# Fitting a Minibinder to a Response Regulator

The target is a response regulator from Parasphingorhabdus sp., or possibly one domain of it. Its binding site combines a helix near the start of the chain with a neighbouring stretch that contains prolines, offering nonpolar surface bordered by charged side chains.

Target sequence: MARILIADDDALIGEVVSHILKERGHEVVVADDGAEALEMILLDRPDIIILDNLMPGLKGIEVFTRLQNRTTTATIPVIMLTAQTGRNHMVEAYDAGVTDYMTKPFEPACLADRISDIVDRKCRKLQSSEEPV

Starting minibinder, 85 residues: SITDRFFSIVLELAGEAKKGIVEEFRRRYDELFKNGASFDEFHKLASEYFKKLAADLPKETRGKIAMEFVYFLFYTKSLVAAMNQ

Predicted complex (target, then binder):
Amino acid sequence: MARILIADDDALIGEVVSHILKERGHEVVVADDGAEALEMILLDRPDIIILDNLMPGLKGIEVFTRLQNRTTTATIPVIMLTAQTGRNHMVEAYDAGVTDYMTKPFEPACLADRISDIVDRKCRKLQSSEEPV
Amino acid sequence: SITDRFFSIVLELAGEAKKGIVEEFRRRYDELFKNGASFDEFHKLASEYFKKLAADLPKETRGKIAMEFVYFLFYTKSLVAAMNQ
């Protein structure tokens, strides 16, 4: 079980992400814009963040950059979920440190599986990073 | 058709009280299609009508409708791409 924040101003996207991820046993909170997302993340740190890039006000890449500039949030895995489909956008996102990149429309089960993979990798890293004594 | 099935399922899930909204959505969808609209226009239309339909529906019903909308957007995107050849 993970606590997941999705930042997207599209109610349809927020609802489908909430529906499938809660069905998989996760907690989900929805932010309608980038400023709200940043405020929510700083107030109550999620385990995973899903960001749309094209939001009113503070854009997703701007939220991501601000998160990267803070040691308390820089390590939170971020999935970009966006309508932008060019390969160069995908490469730029991964080079900036984004954990995963998905385009809209997306298959809800595919998103849920990628979340599960991230959770499994975090669990394994915590176990392997525990001090050998 | 896939389009007919989508609107029928959405009406069934949303309930008879939403019939006017579903019919309006269908009319505007057909108009966009007739006018050769871009996928982005279809996506914006879908998001607009999802919000109208979902406003006072139970959480599980909203989720089921949202899932149907996303699968229909997949279909619409493929259809728009094929028609632009």

All structures and binding outcomes here are predictions, with no affinity measurements behind them.

The binder presents its third and fourth helices to the target, covering the loop residue Asp10, the helix that carries Ala11, Leu12, Glu15, Val16 and His19, and the stretch around Pro105 and Pro108. Each step mutates the best binder so far, the incumbent, and is compared with it.

## Along the target's helix

Step 1. What happens when Phe50Gln puts an amide in place of an aromatic ring on the binder's third helix?

Result: A large predicted loss, and the starting design remains the incumbent. Phe50 lies against the target's Ala11, Leu12 and Glu15, whereas the glutamine variant cannot be placed reliably on the target. A flexible, polar side chain is probably a poor substitute for the broad nonpolar face that covers this patch.

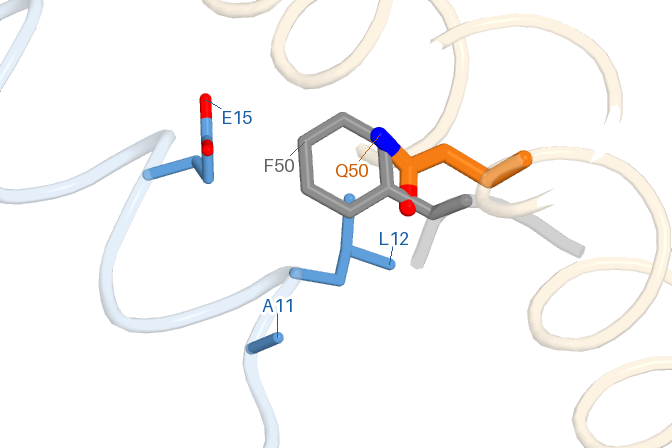
Phe50Gln, with the old side chain in gray, the new one in orange, and target residues Ala11, Leu12 and Glu15 in blue. In every panel, a dashed line is a polar contact in that particular model; the description keeps to bonds found in a majority of the models.

Step 2. How does the binder respond to Gly63His, which adds a side chain on its fourth helix?

Result: The modelled interaction gets weaker, so glycine stays. Gly63 only grazes the target's Glu15 and His19, while histidine rests against His19 and hydrogen-bonds to it. Elsewhere, a close approach of like charges between binder Lys59 and target Lys22 disappears, but so does the packing of binder Arg62 and Ala66 against target Glu15 and Val16, respectively. The added bulk may cost its neighbours more than the hydrogen bond repays.

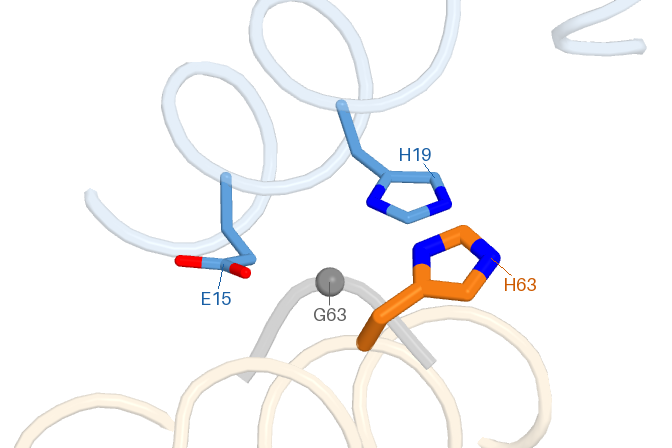
Gly63His beside the target's Glu15 and His19.

## Between the helix and Pro105

Step 3. What follows from placing two methionines on the fourth helix, Phe69Met and Leu73Met?

Result: Predicted affinity is about the same, and the incumbent stands. Met69 meets the target's Leu12 as Phe69 does. Leu73 lightly brushes target Leu12 and Pro105, and Met73 brushes only Pro105. Methionine is nonpolar and adaptable, which may explain why the pair is tolerated.

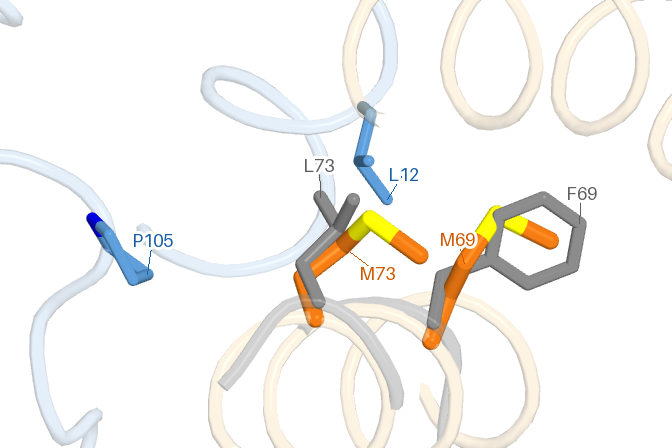
Phe69Met and Leu73Met with target residues Leu12 and Pro105.

Step 4. On the same helix, Glu60Lys reverses a charge and Phe74Tyr adds a hydroxyl. Which way does the prediction move?

Result: Predicted affinity decreases, and neither mutation is kept. Either residue at position 60 makes only glancing contact with the target's His19, and either ring at 74 sits on its Pro105. These contacts do not explain the loss or show which mutation causes it.

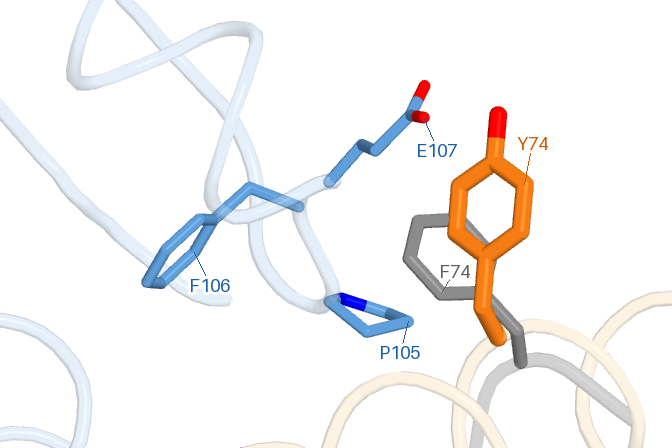
Phe74Tyr near the target's Pro105, Phe106 and Glu107.

Step 5. What does a positive charge do on the fourth helix, introduced by Leu73Lys?

Result: The modelled interaction gets much weaker, and leucine stays. Although Leu73 only skims the target's Leu12 and Pro105, the lysine variant yields no dependable model of the complex. One plausible reason is that a charge between these nonpolar residues must shed water without finding a partner.

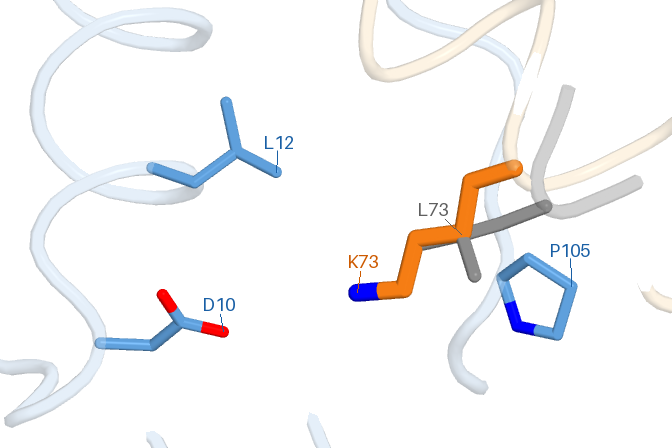
Leu73Lys with Asp10, Leu12 and Pro105 of the target.

Step 6. Suppose Ala66Phe replaces a methyl group on the fourth helix with an aromatic side chain. What then?

Result: Predicted affinity falls sharply, so the incumbent holds. Ala66 fits against the target's Glu15 and Val16; with phenylalanine, no trustworthy bound arrangement emerges. When alanine already reaches the target, the backbones are close, and there is probably no room for a ring.

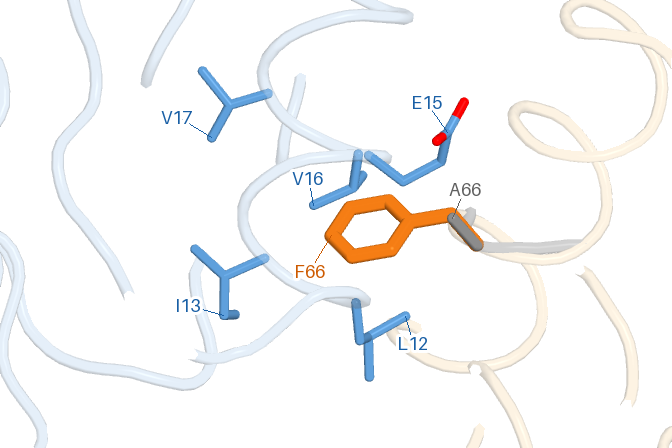
Ala66Phe, laid onto the earlier design's pose, with target residues Leu12, Ile13, Glu15, Val16 and Val17.

Step 7. How does Leu73Met fare on its own?

Result: A predicted loss, and the mutation is dropped. As in step 3, methionine keeps a faint contact with the target's Pro105 and gives up the one with Leu12. Branched leucine may fill this space better when the binder has Phe69. Since the double mutation is neutral, Phe69Met appears to compensate, though the contacts do not show how.

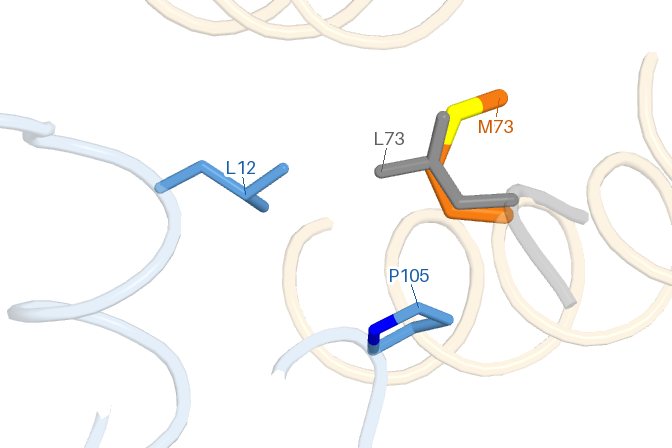
Leu73Met alongside target Leu12 and Pro105.

## The loops at Asp10 and Pro105

Step 8. What comes of Ser47Asn, which exchanges one polar residue for a longer one on the third helix?

Result: The modelled interaction weakens, so serine remains. Both side chains hydrogen-bond to the target's Asp10, leaving the difference unexplained by contacts alone. Serine may simply suit the spacing better.

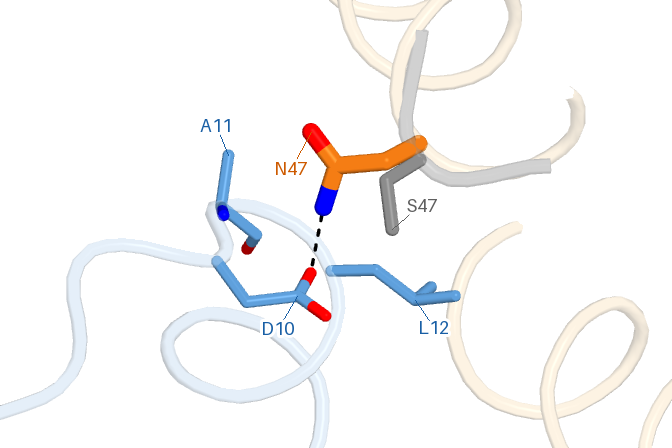
Ser47Asn with the target's Asp10, Ala11 and Leu12.

Step 9. How do Ala66Glu and Phe74Trp, both enlarging fourth-helix residues, act together?

Result: The predicted loss is large, and both are discarded. In the incumbent, Ala66 touches target Glu15 and Val16, and Phe74 touches target Pro105; the variant's placement is too uncertain to read contacts from. Glutamate could crowd the helix and repel Glu15, and tryptophan could be too bulky for the loop, but their effects cannot be separated.

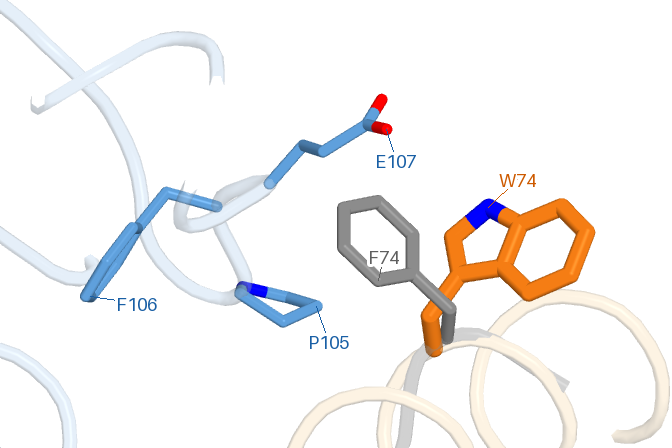
Phe74Trp, laid onto the earlier design's pose, beside target Pro105, Phe106 and Glu107.

Step 10. What if the fourth helix gains a ring through Val70His and gives one up through Phe74Leu?

Result: Predicted affinity increases, and this variant becomes the incumbent. Val70 contacts the target's Leu12, Val16 and Pro108. His70 leaves Leu12, keeps the others, reaches Pro105 and Phe106, and hydrogen-bonds to the Phe106 backbone. Leu74 lies along target Pro105, Phe106 and Glu107, where phenylalanine meets only Pro105.

Loops often leave backbone groups free for hydrogen bonding, and engaging this one seems to outweigh the lost packing of binder Arg62 on target Glu15 and binder Ala66 on target Val16. The credit belongs to the pair, since neither mutation is tested alone.

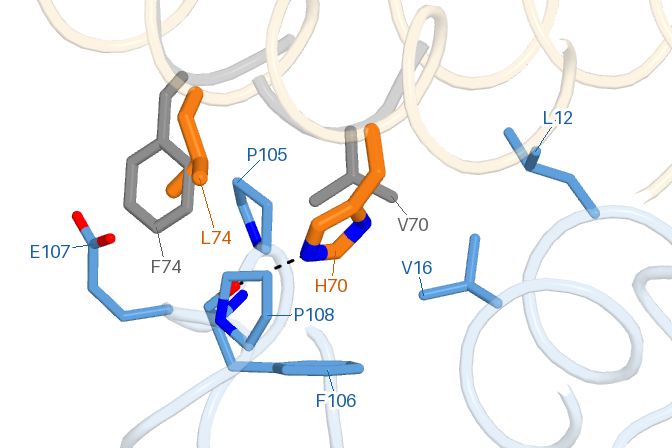
Val70His and Phe74Leu among target residues Leu12, Val16, Pro105, Phe106, Glu107 and Pro108.

Step 11. What do larger aromatics bring, with Phe39Trp on the third helix and Leu73Tyr on the fourth?

Result: A much weaker modelled interaction, so neither is carried forward. Trp39 rests on the target's Pro105 as Phe39 does. Tyr73 trades leucine's light touches on target Leu12 and Pro105 for firmer packing on Leu12, and binder Ala66 regains target Val16. Nothing in these contacts accounts for such a loss, though the extra bulk might strain the fit.

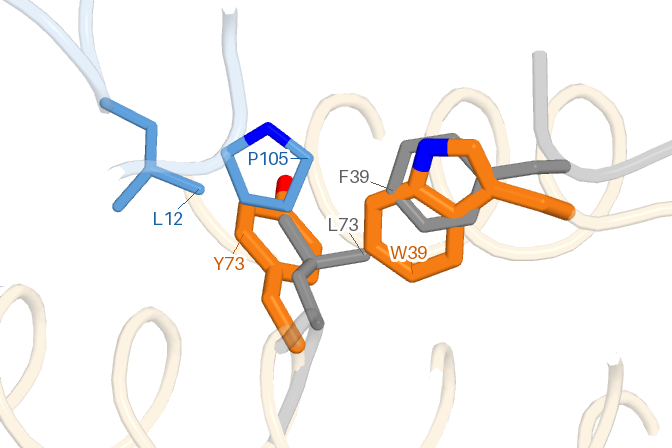
Leu73Tyr and Phe39Trp with the target's Leu12 and Pro105.

Step 12. Phe50Ala trims a third-helix side chain, while Lys77Leu removes a fourth-helix charge. What is the net effect?

Result: Predicted affinity decreases greatly, and the incumbent is retained. Leu77 preserves lysine's contact with target Pro105. Ala50, however, scarcely reaches target Leu12 and loses Ala11 and Glu15, while binder Met67 loses a contact with target Ile20. Given step 1, removal of the ring is the likelier cause, although this pair cannot prove it.

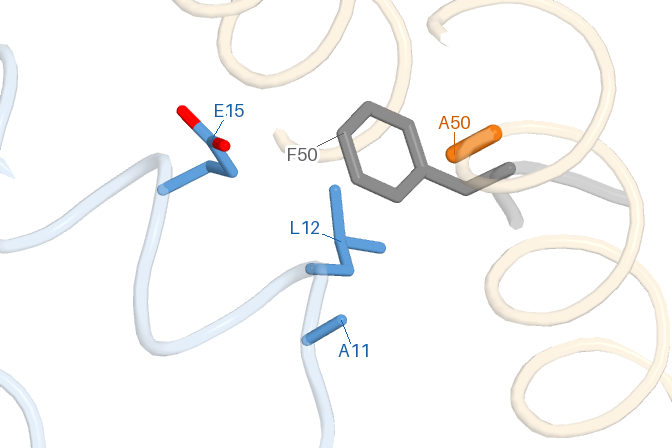
Phe50Ala opposite target Ala11, Leu12 and Glu15.

Step 13. What happens when His43Phe exchanges a polar ring for a nonpolar one on the third helix?

Result: A predicted gain, and Phe43 joins His70 and Leu74 in the new incumbent. His43 hydrogen-bonds to the target's Asp10. Phenylalanine gives up that bond and settles against target Ile13, Lys104 and Pro105, while binder His70 loses contact with target Pro108. Isoleucine, proline and lysine's hydrocarbon stem all offer nonpolar surface, and burying it is probably worth more than a hydrogen bond for which water competes.

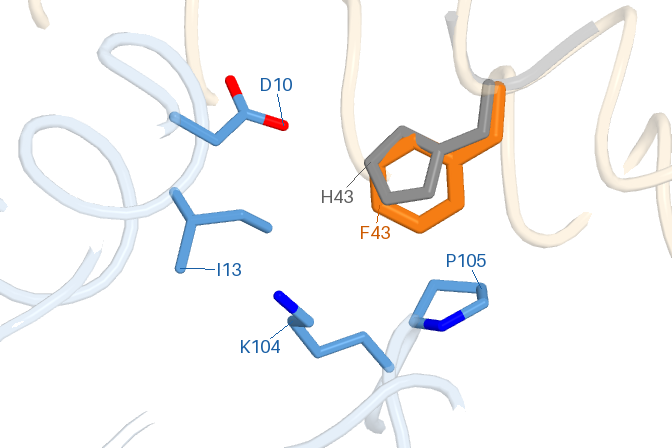
His43Phe with target residues Asp10, Ile13, Lys104 and Pro105.

## Across the loops and the adjoining helix

Step 14. Does it matter if Lys77Gln replaces a charge on the fourth helix with a neutral amide?

Result: The modelled interaction is essentially unchanged, and lysine stays. Both residues lean on the target's Pro105, which suggests that this contact relies on the side chain's carbon stem more than on its charge.

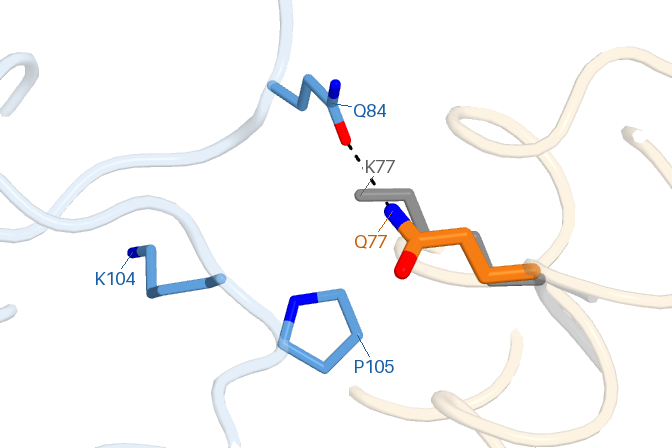
Lys77Gln near the target's Gln84, Lys104 and Pro105.

Step 15. Where do Ser47Gly on the third helix and Leu74Tyr on the fourth take the design?

Result: To a large predicted loss, leaving the incumbent in place. Gly47 loses serine's hydrogen bond and hardly meets target Asp10. Tyr74 keeps target Pro105 but lacks leucine's contacts with Phe106 and Glu107, and binder Phe43 also parts from Pro105. The hold on both loops appears to suffer, and glycine may destabilize the binder's helix, but each mutation's share is unknown.

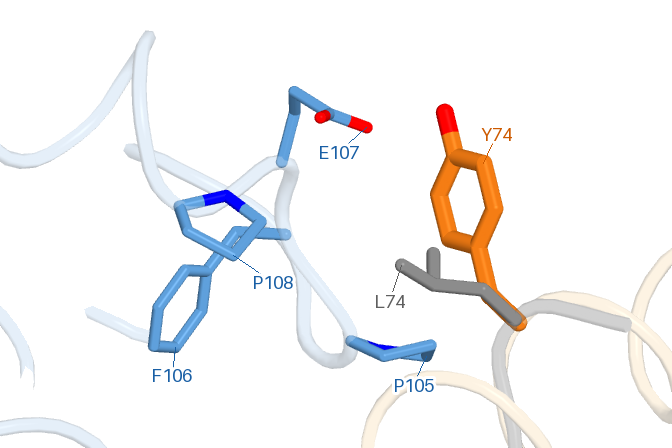
Leu74Tyr beside target Pro105, Phe106, Glu107 and Pro108.

Step 16. What does an added hydroxyl do on the third helix, in Phe50Tyr?

Result: Predicted affinity holds roughly level, so phenylalanine is kept. Tyrosine covers the same target residues, Ala11, Leu12 and Glu15. Set beside the glutamine and alanine variants, this points to the ring as the feature that matters.

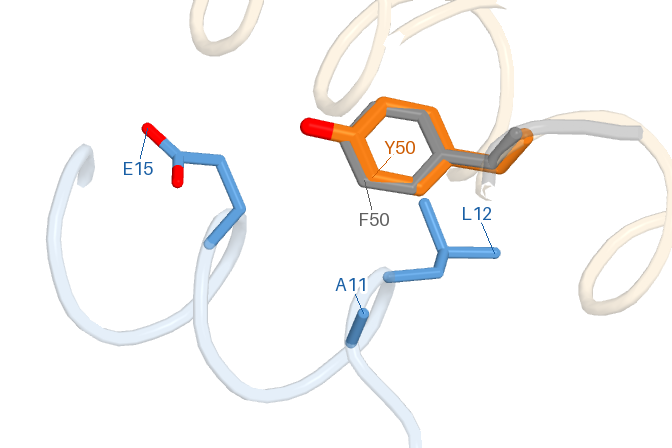
Phe50Tyr with Ala11, Leu12 and Glu15 of the target.

Step 17. How does the third helix take an acid and a branched side chain, Phe43Glu and Ser47Thr?

Result: The modelled interaction gets weaker, and neither is adopted. Phe43's packing against target Ile13, Lys104 and Pro105 gives way to faint contacts with Ala83, Lys104 and Pro105. Thr47 keeps the hydrogen bond to target Asp10 and also presses against it. Binder Lys51 and His70 pick up target Ala11 and Pro108, respectively, while binder Leu73 loses Pro105. Replacing a nonpolar ring with an acid near Asp10 is a plausible cause, though threonine may contribute.

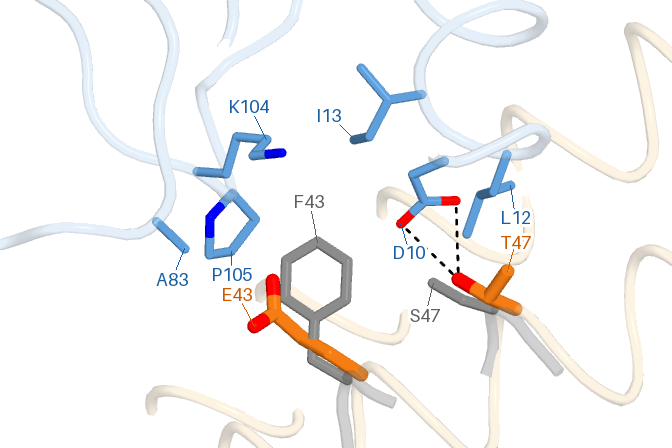
Phe43Glu and Ser47Thr among target residues Asp10, Leu12, Ile13, Ala83, Lys104 and Pro105.

## The whole interface

The best design overall is the incumbent from step 13, carrying His43Phe, Val70His and Phe74Leu. It shows a large predicted gain over the start, and its interface is modelled with confidence.

Final sequence: SITDRFFSIVLELAGEAKKGIVEEFRRRYDELFKNGASFDEFFKLASEYFKKLAADLPKETRGKIAMEFHYFLLYTKSLVAAMNQ

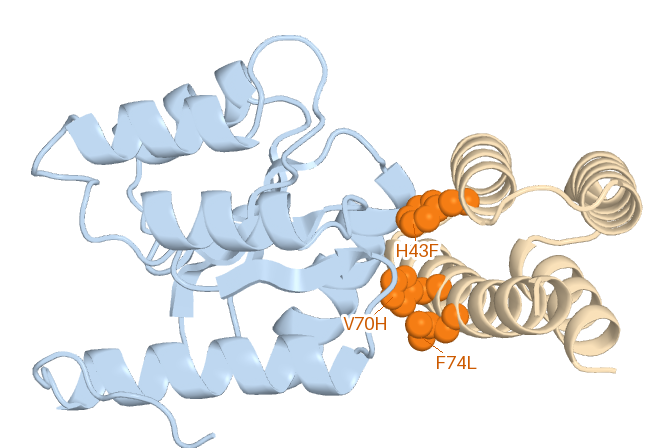
The whole final complex, with the target in pale blue, the binder in pale orange, and side chains that differ from the start as orange spheres.

What, then, does this target want from a binder? Along the target's helix, the predictions favor an aromatic ring at binder position 50, either phenylalanine or tyrosine, with small residues at 63 and 66. Binder Phe69 covers target Leu12, and binder Arg62 forms a salt bridge with target Glu15. The binder's Met67 and Tyr71 both reach target Pro108, although they, like Arg62, are never varied.

At the loops, the predictions favor nonpolar phenylalanine at binder position 43, against target Ile13, Lys104 and Pro105, and a short hydrogen-bond donor, serine, at 47 for target Asp10. They also favor histidine at 70, bonded to the target's Phe106 backbone, paired with leucine at 74. Binder Phe39, Leu73 and Lys77 complete the surround of target Pro105, with glutamine serving about as well at 77.

The predictions argue against losing the ring at 50, adding bulk at 63 or 66, and placing lysine at 73. Variants with tyrosine or tryptophan at 39, 73 or 74, or with an acid at 43 or 66, also fare poorly, although each carries a second mutation. Overall, they favor closely fitted nonpolar side chains, with hydrogen-bonding groups where the target's loops offer a partner within easy reach.